Target: acyl carrier protein (bacterial; possibly one domain of it): MKNYICEIFAHNVGLSPSEIFENDLTLSEIIAHSDNLHNSIDLMEVFAKTANIIEKEYGVNVRLPAFSLDTPISKVLEVFLLETQKV
Starting design, a nanobody, numbered sequentially from its first residue: QVQLVETGGGLVQAGGSLRLSCAASGNILSIEAMGWYRQAPGKQRELVAAIDSDGNIKYADSVQGRFTISRDNAKNAVYLQMNSLTPEDTAVYFCNALIYTILNPGTGYIYWGQGTQVTVSS

The two are predicted to dock like this:
């Protein structure tokens, strides 16, 4: 489950899981490294895309809290993991 | 604390128009980007339209030419003008925004609204 969510998020931002998770990059660092994310609109859309995939695969509803751009990716994953554990 | 509040939803007949508003409240320094998403029952979220401070605008293919996004920086608001509505546009519409607050001017936060229902009858 955790590894699958990592792969989904990495795919959606256009980076490998190792590029993101070995250094626990923040959202702002991910924007800076990604060739696929050209602007803030693209980044905000990644959360919607990731939530959609998790909802489809696990049959759950995902609510997205506010995120700081300084939030490390490990914290972002914890939020998605908690959503997958509901009901 | 920052809140996004959507207004302007409701019931409209096919071919009609609605104007949605999303206003950000709080001690806001600047808004980098705002967007509209929609989700119908049993469907996935889709981006409808988004606009940022650099002038980038993005529309979903399904709404191109029918919907227009605009922003009012003085009111910290984004608007979605929806024309030529069809029953397929029925959904909960919600906004998000990347916002810099006066208390944390060095970092942005992504916020999500609660949504407003749009229902288009045939």
């Amino acid at each position: 489950m955790k590894n699958y969510i990592c792969e989904i998020f990495a795919h959606n931002v256009g980076l490998s899981p190792s590029e993101i998770f070995e250094n626990d990059l923040t959202l702002s660092e991910i924007i800076a490294h990604s060739d696929n994310l050209h602007n803030s609109i693209d980044l905000m859309e990644v959360f919607a895309k990731t939530a959609n995939i998790i909802e489809k695969e696990y049959g759950v509803n995902v609510r997205l809290p506010a995120f700081s751009l300084d939030t490390p990716i490990s914290k972002v994953l914890e939020v998605f993991l908690l959503e997958t554990q509901k009901v | 604390q920052v809140q996004l509040v959507e207004t302007g939803g409701g019931l409209v007949q096919a071919g009609g128009s609605l104007r949605l508003s999303c206003a950000a409240s709080g001690n806001i320094l600047s808004i980098e980007a705002m967007g509209w998403y929609r989700q119908a029952p049993g469907k996935q979220r889709e981006l409808v339209a988004a606009i940022d401070s650099d002038g980038n605008i993005k529309y979903a293919d399904s709404v191109q030419g029918r919907f227009t996004i605009s922003r009012d920086n003085a009111k910290n608001a984004v608007y979605l003008q929806m024309n030529s509505l069809t029953p397929e546009d029925t959904a909960v519409y919600f906004c998000n925004a990347l916002i810099y607050t006066i208390l944390n001017p060095g970092t942005g936060y992504i916020y999500w609204g609660q949504g407003t229902q749009v229902t288009v009858s045939s």
Every structure and every binding outcome described here was predicted by computer, and none was measured in the laboratory.

Trial 1 made A50I/D52S in CDR2, with the starting design as the template. The double mutant was predicted to bind worse, so the template stayed as it was. A50 is a small residue resting against I41, on a helix of the target. I50 kept that contact and added M44, but S52 only grazed I41, where D52 had packed firmly. Nearby, the binder's L47 lost its contact with the target's E45, and K58 lost I41 and its salt bridge with D42. A likely reason is that the larger isoleucine crowded a spot that suits a small side chain.

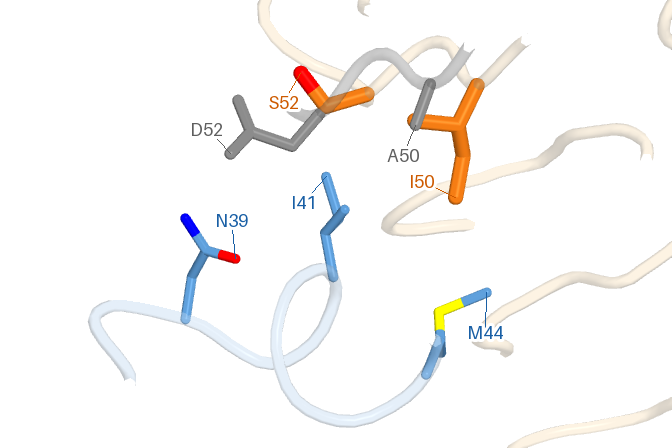
A50I and D52S beside target residues N39, I41 and M44, with the old side chains in gray, the new ones in orange and the target in blue. Throughout, dashed lines are the polar contacts of just the one model drawn; a bond that most other predictions lack is treated as absent in the text.

Trial 2 moved to CDR3 with T107I/G108S, and this pair too was predicted to bind worse than the template, which was kept. The side chain of T107 had hydrogen-bonded to S68 and D70 in a loop of the target. Isoleucine cannot form such bonds, and I107 merely packed against D70. S108 kept the backbone-to-backbone hydrogen bond that G108 makes with L69, and its added side chain also touched L69. The lost hydrogen bonds and the bulk added at 108 are both possible causes, and this pair cannot separate them.

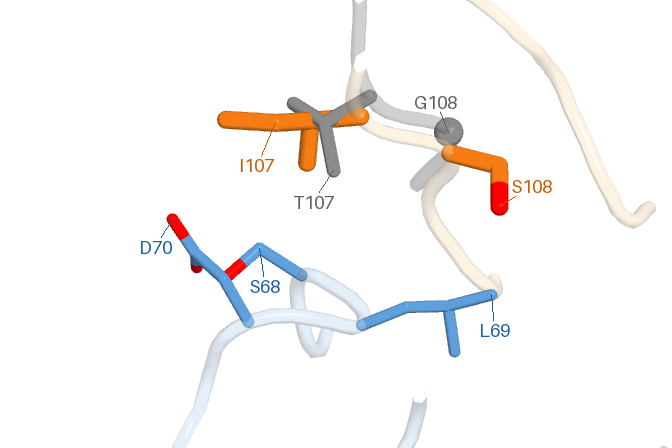
T107I and G108S beside target residues S68, L69 and D70.

Trial 3 combined A33G in CDR1 with T107W in CDR3. It is predicted to bind worse, and the template did not change. A33 had only light contact with S40, I41 and M44, and G33 lost the touch on I41. W107 gave up the hydrogen bonds to S68 and D70 and lay against D70 instead, while K58 lost both I41 and D42. A large, mostly nonpolar ring may be a poor partner for the charged D70, though the glycine could also have contributed.

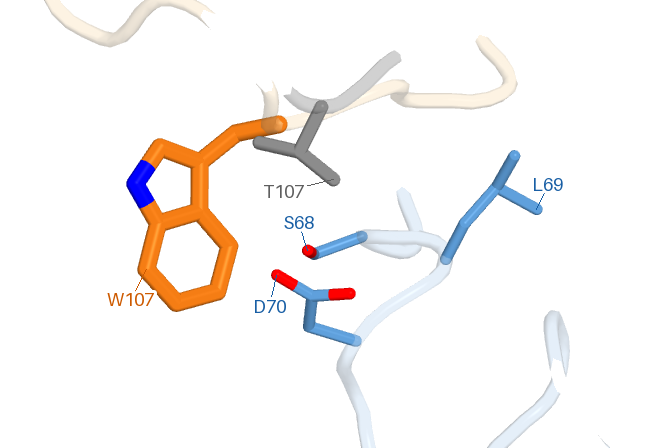
T107W beside target residues S68, L69 and D70.

Trial 4 tested N56D/T107N/G108A. The prediction was again for worse binding, and the template stood. Here the contacts point the other way: N107 kept the hydrogen bonds to S68 and D70, packed on both, and added hydrogen bonds to the backbone of L69 and D70. A108 kept the backbone pairing with L69 and touched that residue more closely. In CDR2, D56 lost a faint contact with N39 and kept one with I41. Nothing in these contacts explains the result, which shows that a longer list of contacts does not guarantee a better prediction.

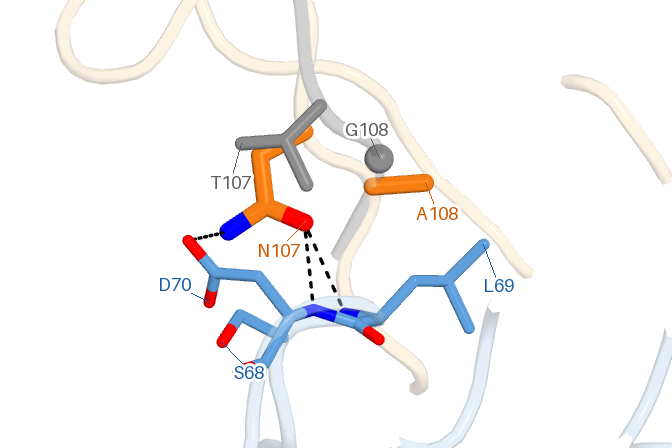
T107N and G108A beside target residues S68, L69 and D70.

Trial 5 brought together N56V, Y109S and I110F. This N56V/Y109S/I110F variant is predicted to bind worse, so it was not carried forward. F110 looked well placed: it held M44 and F47, reached L43 and L69 as well, and kept its backbone hydrogen bond with F67. S109, by contrast, made only slight contact with F67 and S68, where Y109 had packed on S68. V56 touched I41 faintly. Serine is small and polar, so it probably offered too little surface at 109, but the three changes were not tested apart.

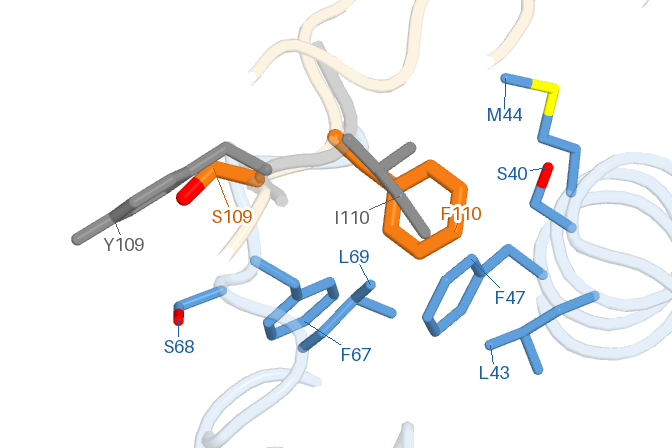
I110F and Y109S beside target residues S40, L43, M44, F47, F67, S68 and L69.

Trial 6 paired I51L in CDR2 with Y109P in CDR3. Binding was predicted to be far worse, and the template remained. The modelling did not settle on a trustworthy placement of this variant, so there are no new contacts to compare. In the template, I51 only brushes I41, while Y109 packs on S68. Proline stiffens the backbone, which may have disturbed the CDR3 loop, although I51L cannot be ruled out as a cause.

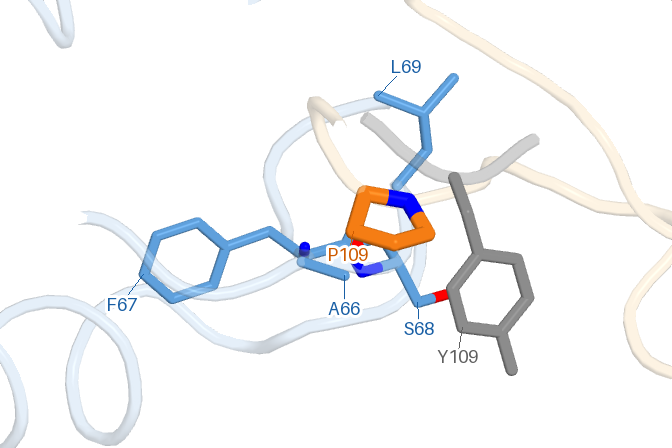
Y109P, laid onto the earlier design's pose, beside target residues A66, F67, S68 and L69.

Trial 7 made K58L/Y100D, and the result was predicted to bind worse than the template, which was retained. K58 had packed on I41 and formed salt bridges with D42 and E45. L58 kept only a light touch on I41. D100 lost the faint contact that Y100 had with L69. A33 gained M44 and L98 gained S40, but I110 let go of M44. The probable cost is at position 58, since an uncharged leucine cannot pair with the target's acidic residues.

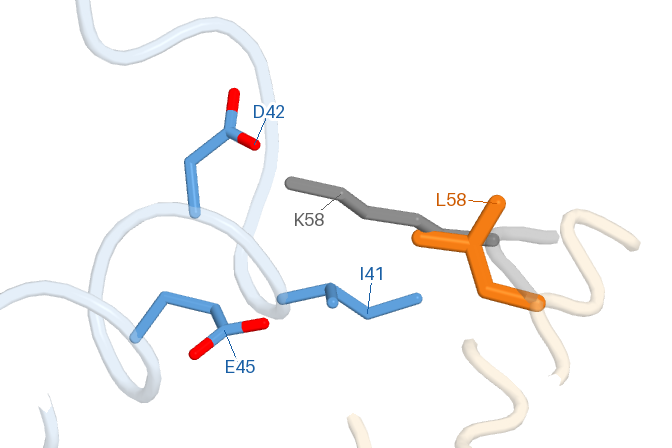
K58L beside target residues I41, D42 and E45.

Trial 8 placed two hydrophobic residues in CDR3, N96F/Y109L. The pair is predicted to bind worse, leaving the template in place. At the mutated positions little seemed to change: F96 still packed on M44 and L109 still packed on S68. T107 even gained a hydrogen bond to the backbone of D70. The visible loss was at Y37, a framework residue, whose side chain no longer hydrogen-bonded to the backbone of E45 or packed on A48. Larger side chains in CDR3 may have shifted the binder slightly, but the contacts do not show which mutation was responsible.

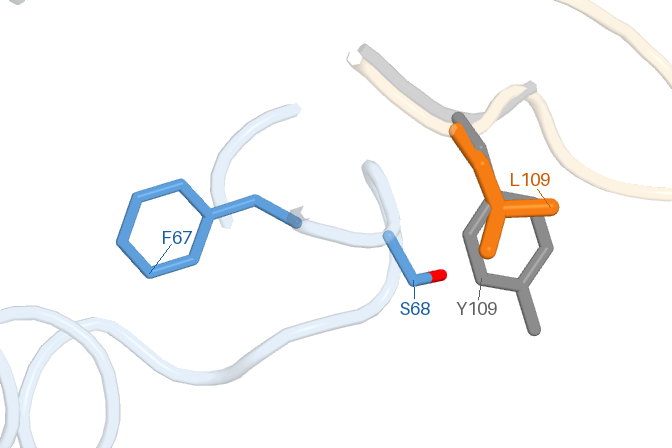
Y109L beside target residues F67 and S68.

Trial 9 joined A50M in CDR2 to G108S in CDR3. Predicted binding was far worse, and the template was kept. No reliable arrangement of the complex emerged, so the effect on contacts is unknown. What the template had at these positions was A50 against I41, and G108 paired through its backbone with L69. Methionine is much longer than alanine, so lack of room at 50 is a reasonable guess, with the serine as a possible second cause.

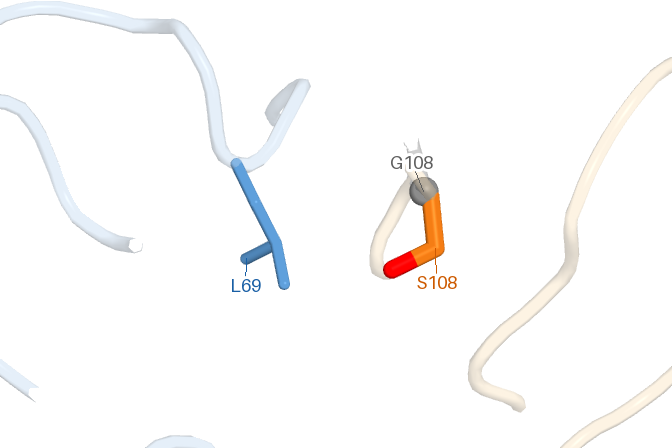
G108S beside target residue L69.

Trial 10 changed three CDR3 residues with A97Q/L98I/G108A, and the variant was predicted to bind worse. The template carried on unchanged. L98 had packed on L69; I98 turned to S40 and M44 on the helix instead. A33 and Y37 also gained M44, while K58 lost its salt bridge with D42. Q97 touched M44 as lightly as A97 had, and A108 kept the backbone pairing with L69 while packing on it. Gains and losses are mixed here, and they do not clearly explain the outcome.

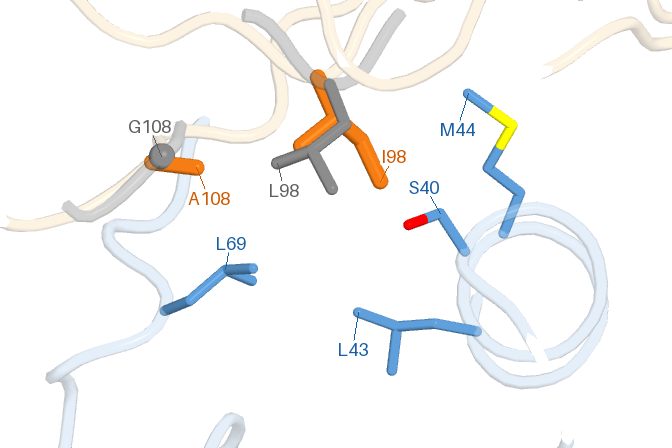
L98I and G108A beside target residues S40, L43, M44 and L69.

Trial 11 made D52T/Y109V. This double mutant is predicted to bind better, and it became the new template. T52 packed on I41 just as D52 had. V109 packed on A66 and F67 as well as S68, whereas Y109 had packed on S68 alone. K58 lost its salt bridge with D42 but kept the one with E45. A compact, hydrophobic valine seems to suit this largely nonpolar stretch of the target's loop, though the share owed to D52T is not known.

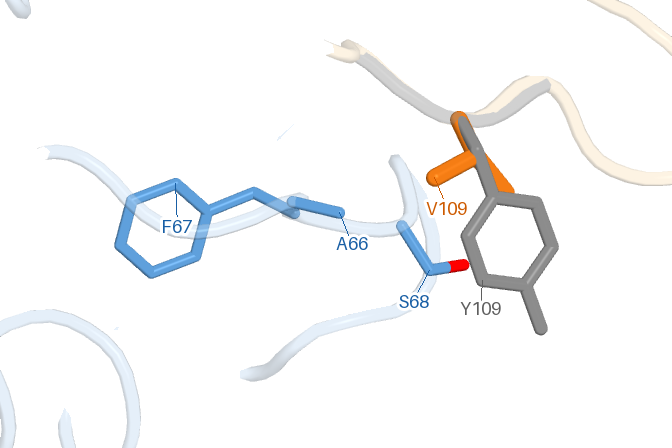
Y109V beside target residues A66, F67 and S68.

Trial 12 tried T52D/T107G on the new template, returning position 52 to its original residue. Predicted binding was about the same, and the template was left alone. D52 again packed on I41. G107 made no steady contact, so the hydrogen bond and packing between T107 and D70 were gone. Y37 lost its hydrogen bond to the backbone of E45 and I110 lost L69, while R45 gained A48. The simplest reading is that neither threonine is indispensable, unless two opposite effects cancelled.

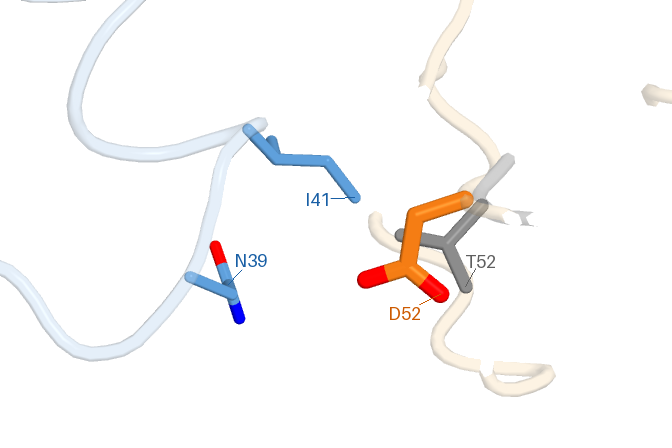
T52D beside target residues N39 and I41.

Trial 13 introduced K58S/Y100F/G108L, which was predicted to bind far worse, so the template stayed. S58 could not replace the salt bridge between K58 and E45, and only brushed I41. F100 lost the faint contact with L69. L108 packed on L69 and kept the backbone pairing, L98 gained S40, and T107 exchanged D70 for S68. Losing the positive charge at 58 is a likely part of the cost, and the bulk of leucine in place of glycine may be another.

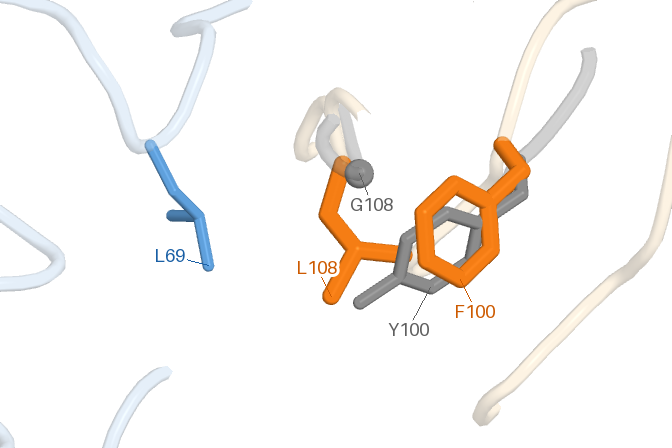
G108L and Y100F beside target residue L69.

Trial 14 put leucine at two positions, A50L/V109L. The prediction was for far worse binding, and the template was not replaced. The computed complex was too uncertain to read contacts from. In the template, A50 sits against I41, and V109 covers A66, F67 and S68. Leucine is larger than either residue it replaced, so crowding is plausible, but at which of the two positions cannot be said.

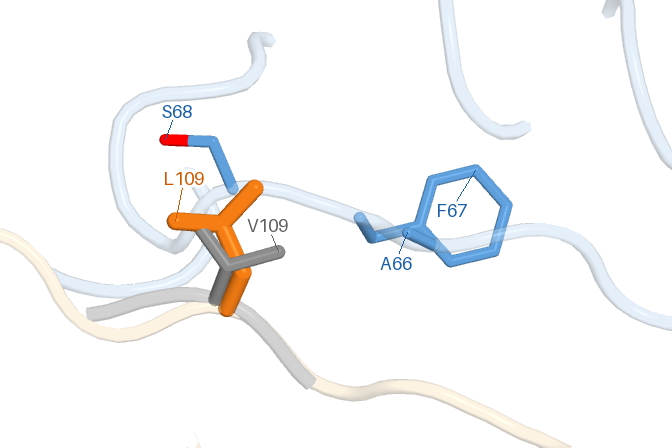
V109L beside target residues A66, F67 and S68.

Trial 15 enlarged three residues with A33H/A50L/I110W, and the variant was predicted to bind far worse than the template, which remained. The contacts themselves looked generous. H33 packed on I41 and M44, L50 kept I41, and W110 held L43, M44, F47 and L69 while adding L27 and S40. Its backbone hydrogen bond with F67 survived. Y37 and W112 both gained M44, but T52 lost I41. Three larger side chains at once may have overfilled the interface, a cost that a tally of contacts would not reveal.

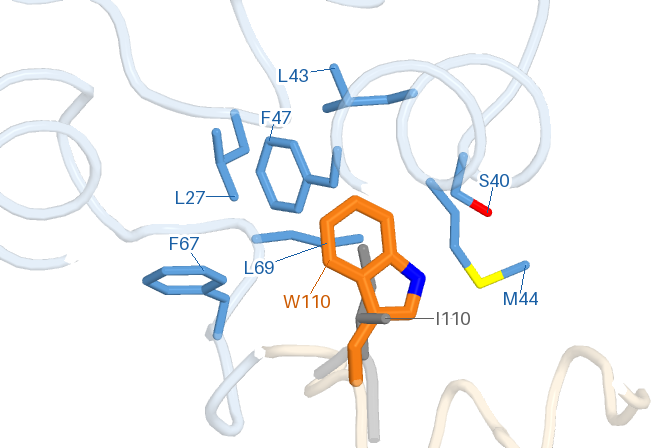
I110W beside target residues L27, S40, L43, M44, F47, F67 and L69.

Trial 16 combined K58S, G108S and Y111F. As K58S/G108S/Y111F, the design is predicted to bind worse, and the template held. S58 again gave up the salt bridge with E45 for a light touch on I41. S108 kept the backbone pairing with L69 and packed on it, and F111 packed on A66 as Y111 had. L98 gained S40. The clearest loss is the charge pairing at 58, which fits the outcome without proving that it was the only cause.

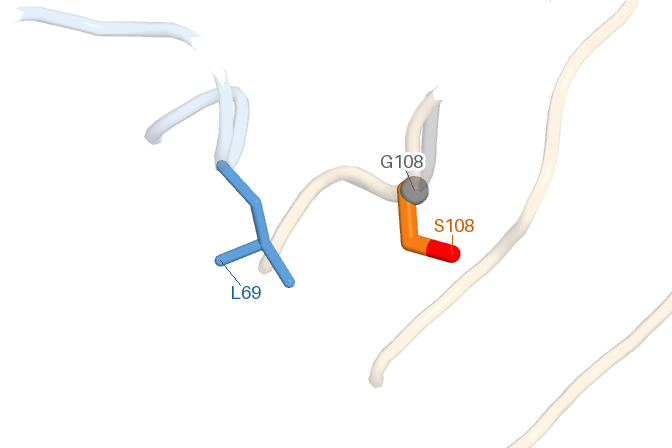
G108S beside target residue L69.

Trial 17 made N96P/N104R/I110Y in CDR3. It was predicted to bind better and became the template. Y110 kept everything I110 had, namely L43, M44, F47, L69 and the backbone hydrogen bond with F67, and its side chain added a hydrogen bond to the backbone of S40. P96 packed on M44 as N96 had, and R104, like N104, made no steady contact. Y37 gained M44 and R45 gained A48. Tyrosine probably helps by pairing an aromatic ring with a polar hydroxyl, although the three mutations were never separated.

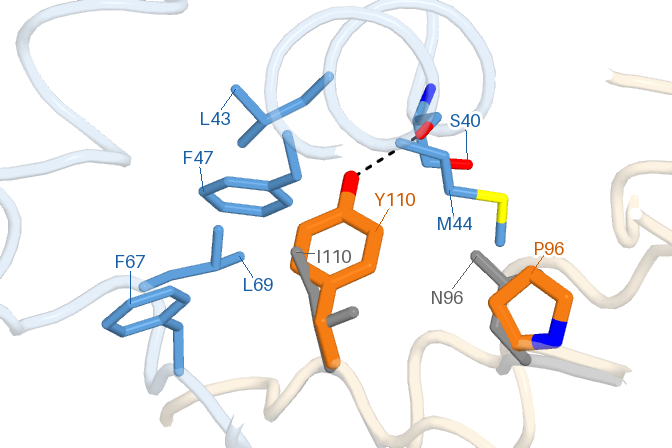
I110Y and N96P beside target residues S40, L43, M44, F47, F67 and L69.

Trial 18 made E32D in CDR1 and I51T in CDR2. E32D/I51T was predicted to bind better and replaced the template. E32 had only grazed S40, whereas D32 hydrogen-bonded to it and packed on it. Next to it, A33 gained a hydrogen bond from its backbone to S40 and packed on S40 and I41. T51 touched I41 as faintly as I51 had. The shorter acidic side chain appears to fit better beside the small, polar S40, with any contribution from I51T unresolved.

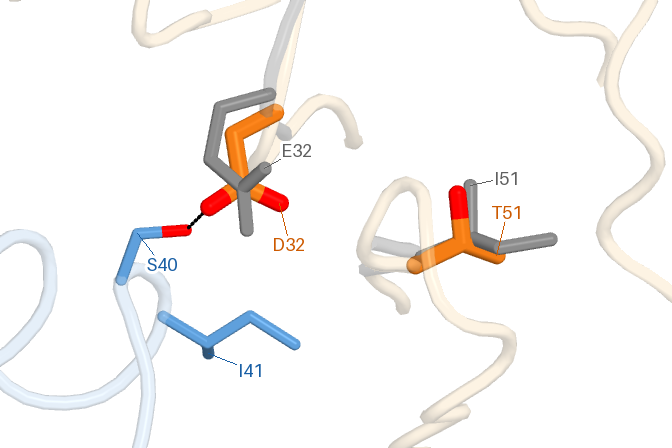
E32D and I51T beside target residues S40 and I41.

That last template is the overall best, predicted to bind far better than the starting design. It carries E32D, I51T, D52T, N96P, N104R, Y109V and I110Y.
Final design: QVQLVETGGGLVQAGGSLRLSCAASGNILSIDAMGWYRQAPGKQRELVAATTSDGNIKYADSVQGRFTISRDNAKNAVYLQMNSLTPEDTAVYFCPALIYTILRPGTGVYYWGQGTQVTVSS

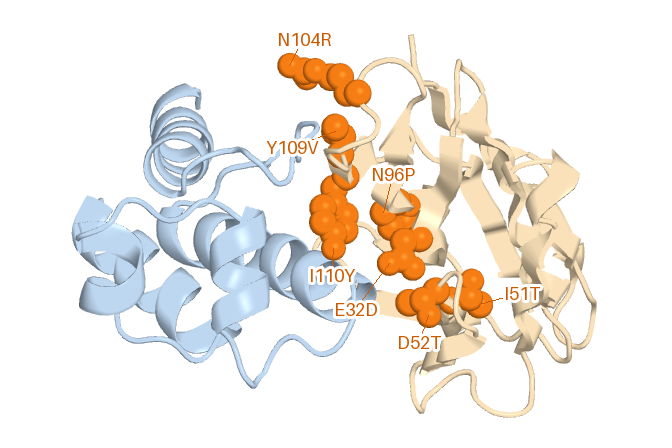
The whole final complex, with the target in pale blue, the binder in pale orange and the side chains that differ from the start shown as orange spheres.

Taken together, the predictions favor a binder that covers the helix around S40, I41, M44 and F47 and also follows the loop from A66 to D70. Position 110 lies at the center, and there they favor tyrosine, which fills the hydrophobic pocket of L43, M44, F47 and L69 and hydrogen-bonds to the backbone of S40. Phenylalanine and tryptophan appeared only in variants predicted to be worse. Position 109 favors valine: serine, proline and leucine all came out behind, each alongside other mutations.

Position 58 favors lysine, whose positive charge meets E45; the link to D42 was lost even in a better design, so it seems dispensable. At 32, a short acidic side chain beside S40 looks favorable. Position 50 is best left as alanine, since isoleucine, methionine and leucine all came with worse predictions. The same goes for glycine at 108, where serine, alanine and leucine never helped, even when the backbone pairing with L69 survived. Both lessons keep some doubt, because those changes always came with others. Position 107 looks more forgiving, as glycine there, together with T52D, left the prediction about the same.

Several framework contacts were never tested by mutation: Y37 with M44, A48 and E45, R45 with E55, N52 and V62, and W112 with M44 and L64. Keeping them is the cautious choice. Above all, the predictions advise against adding bulk just to gain contacts, and against giving up the positive charge that faces the target's acidic helix.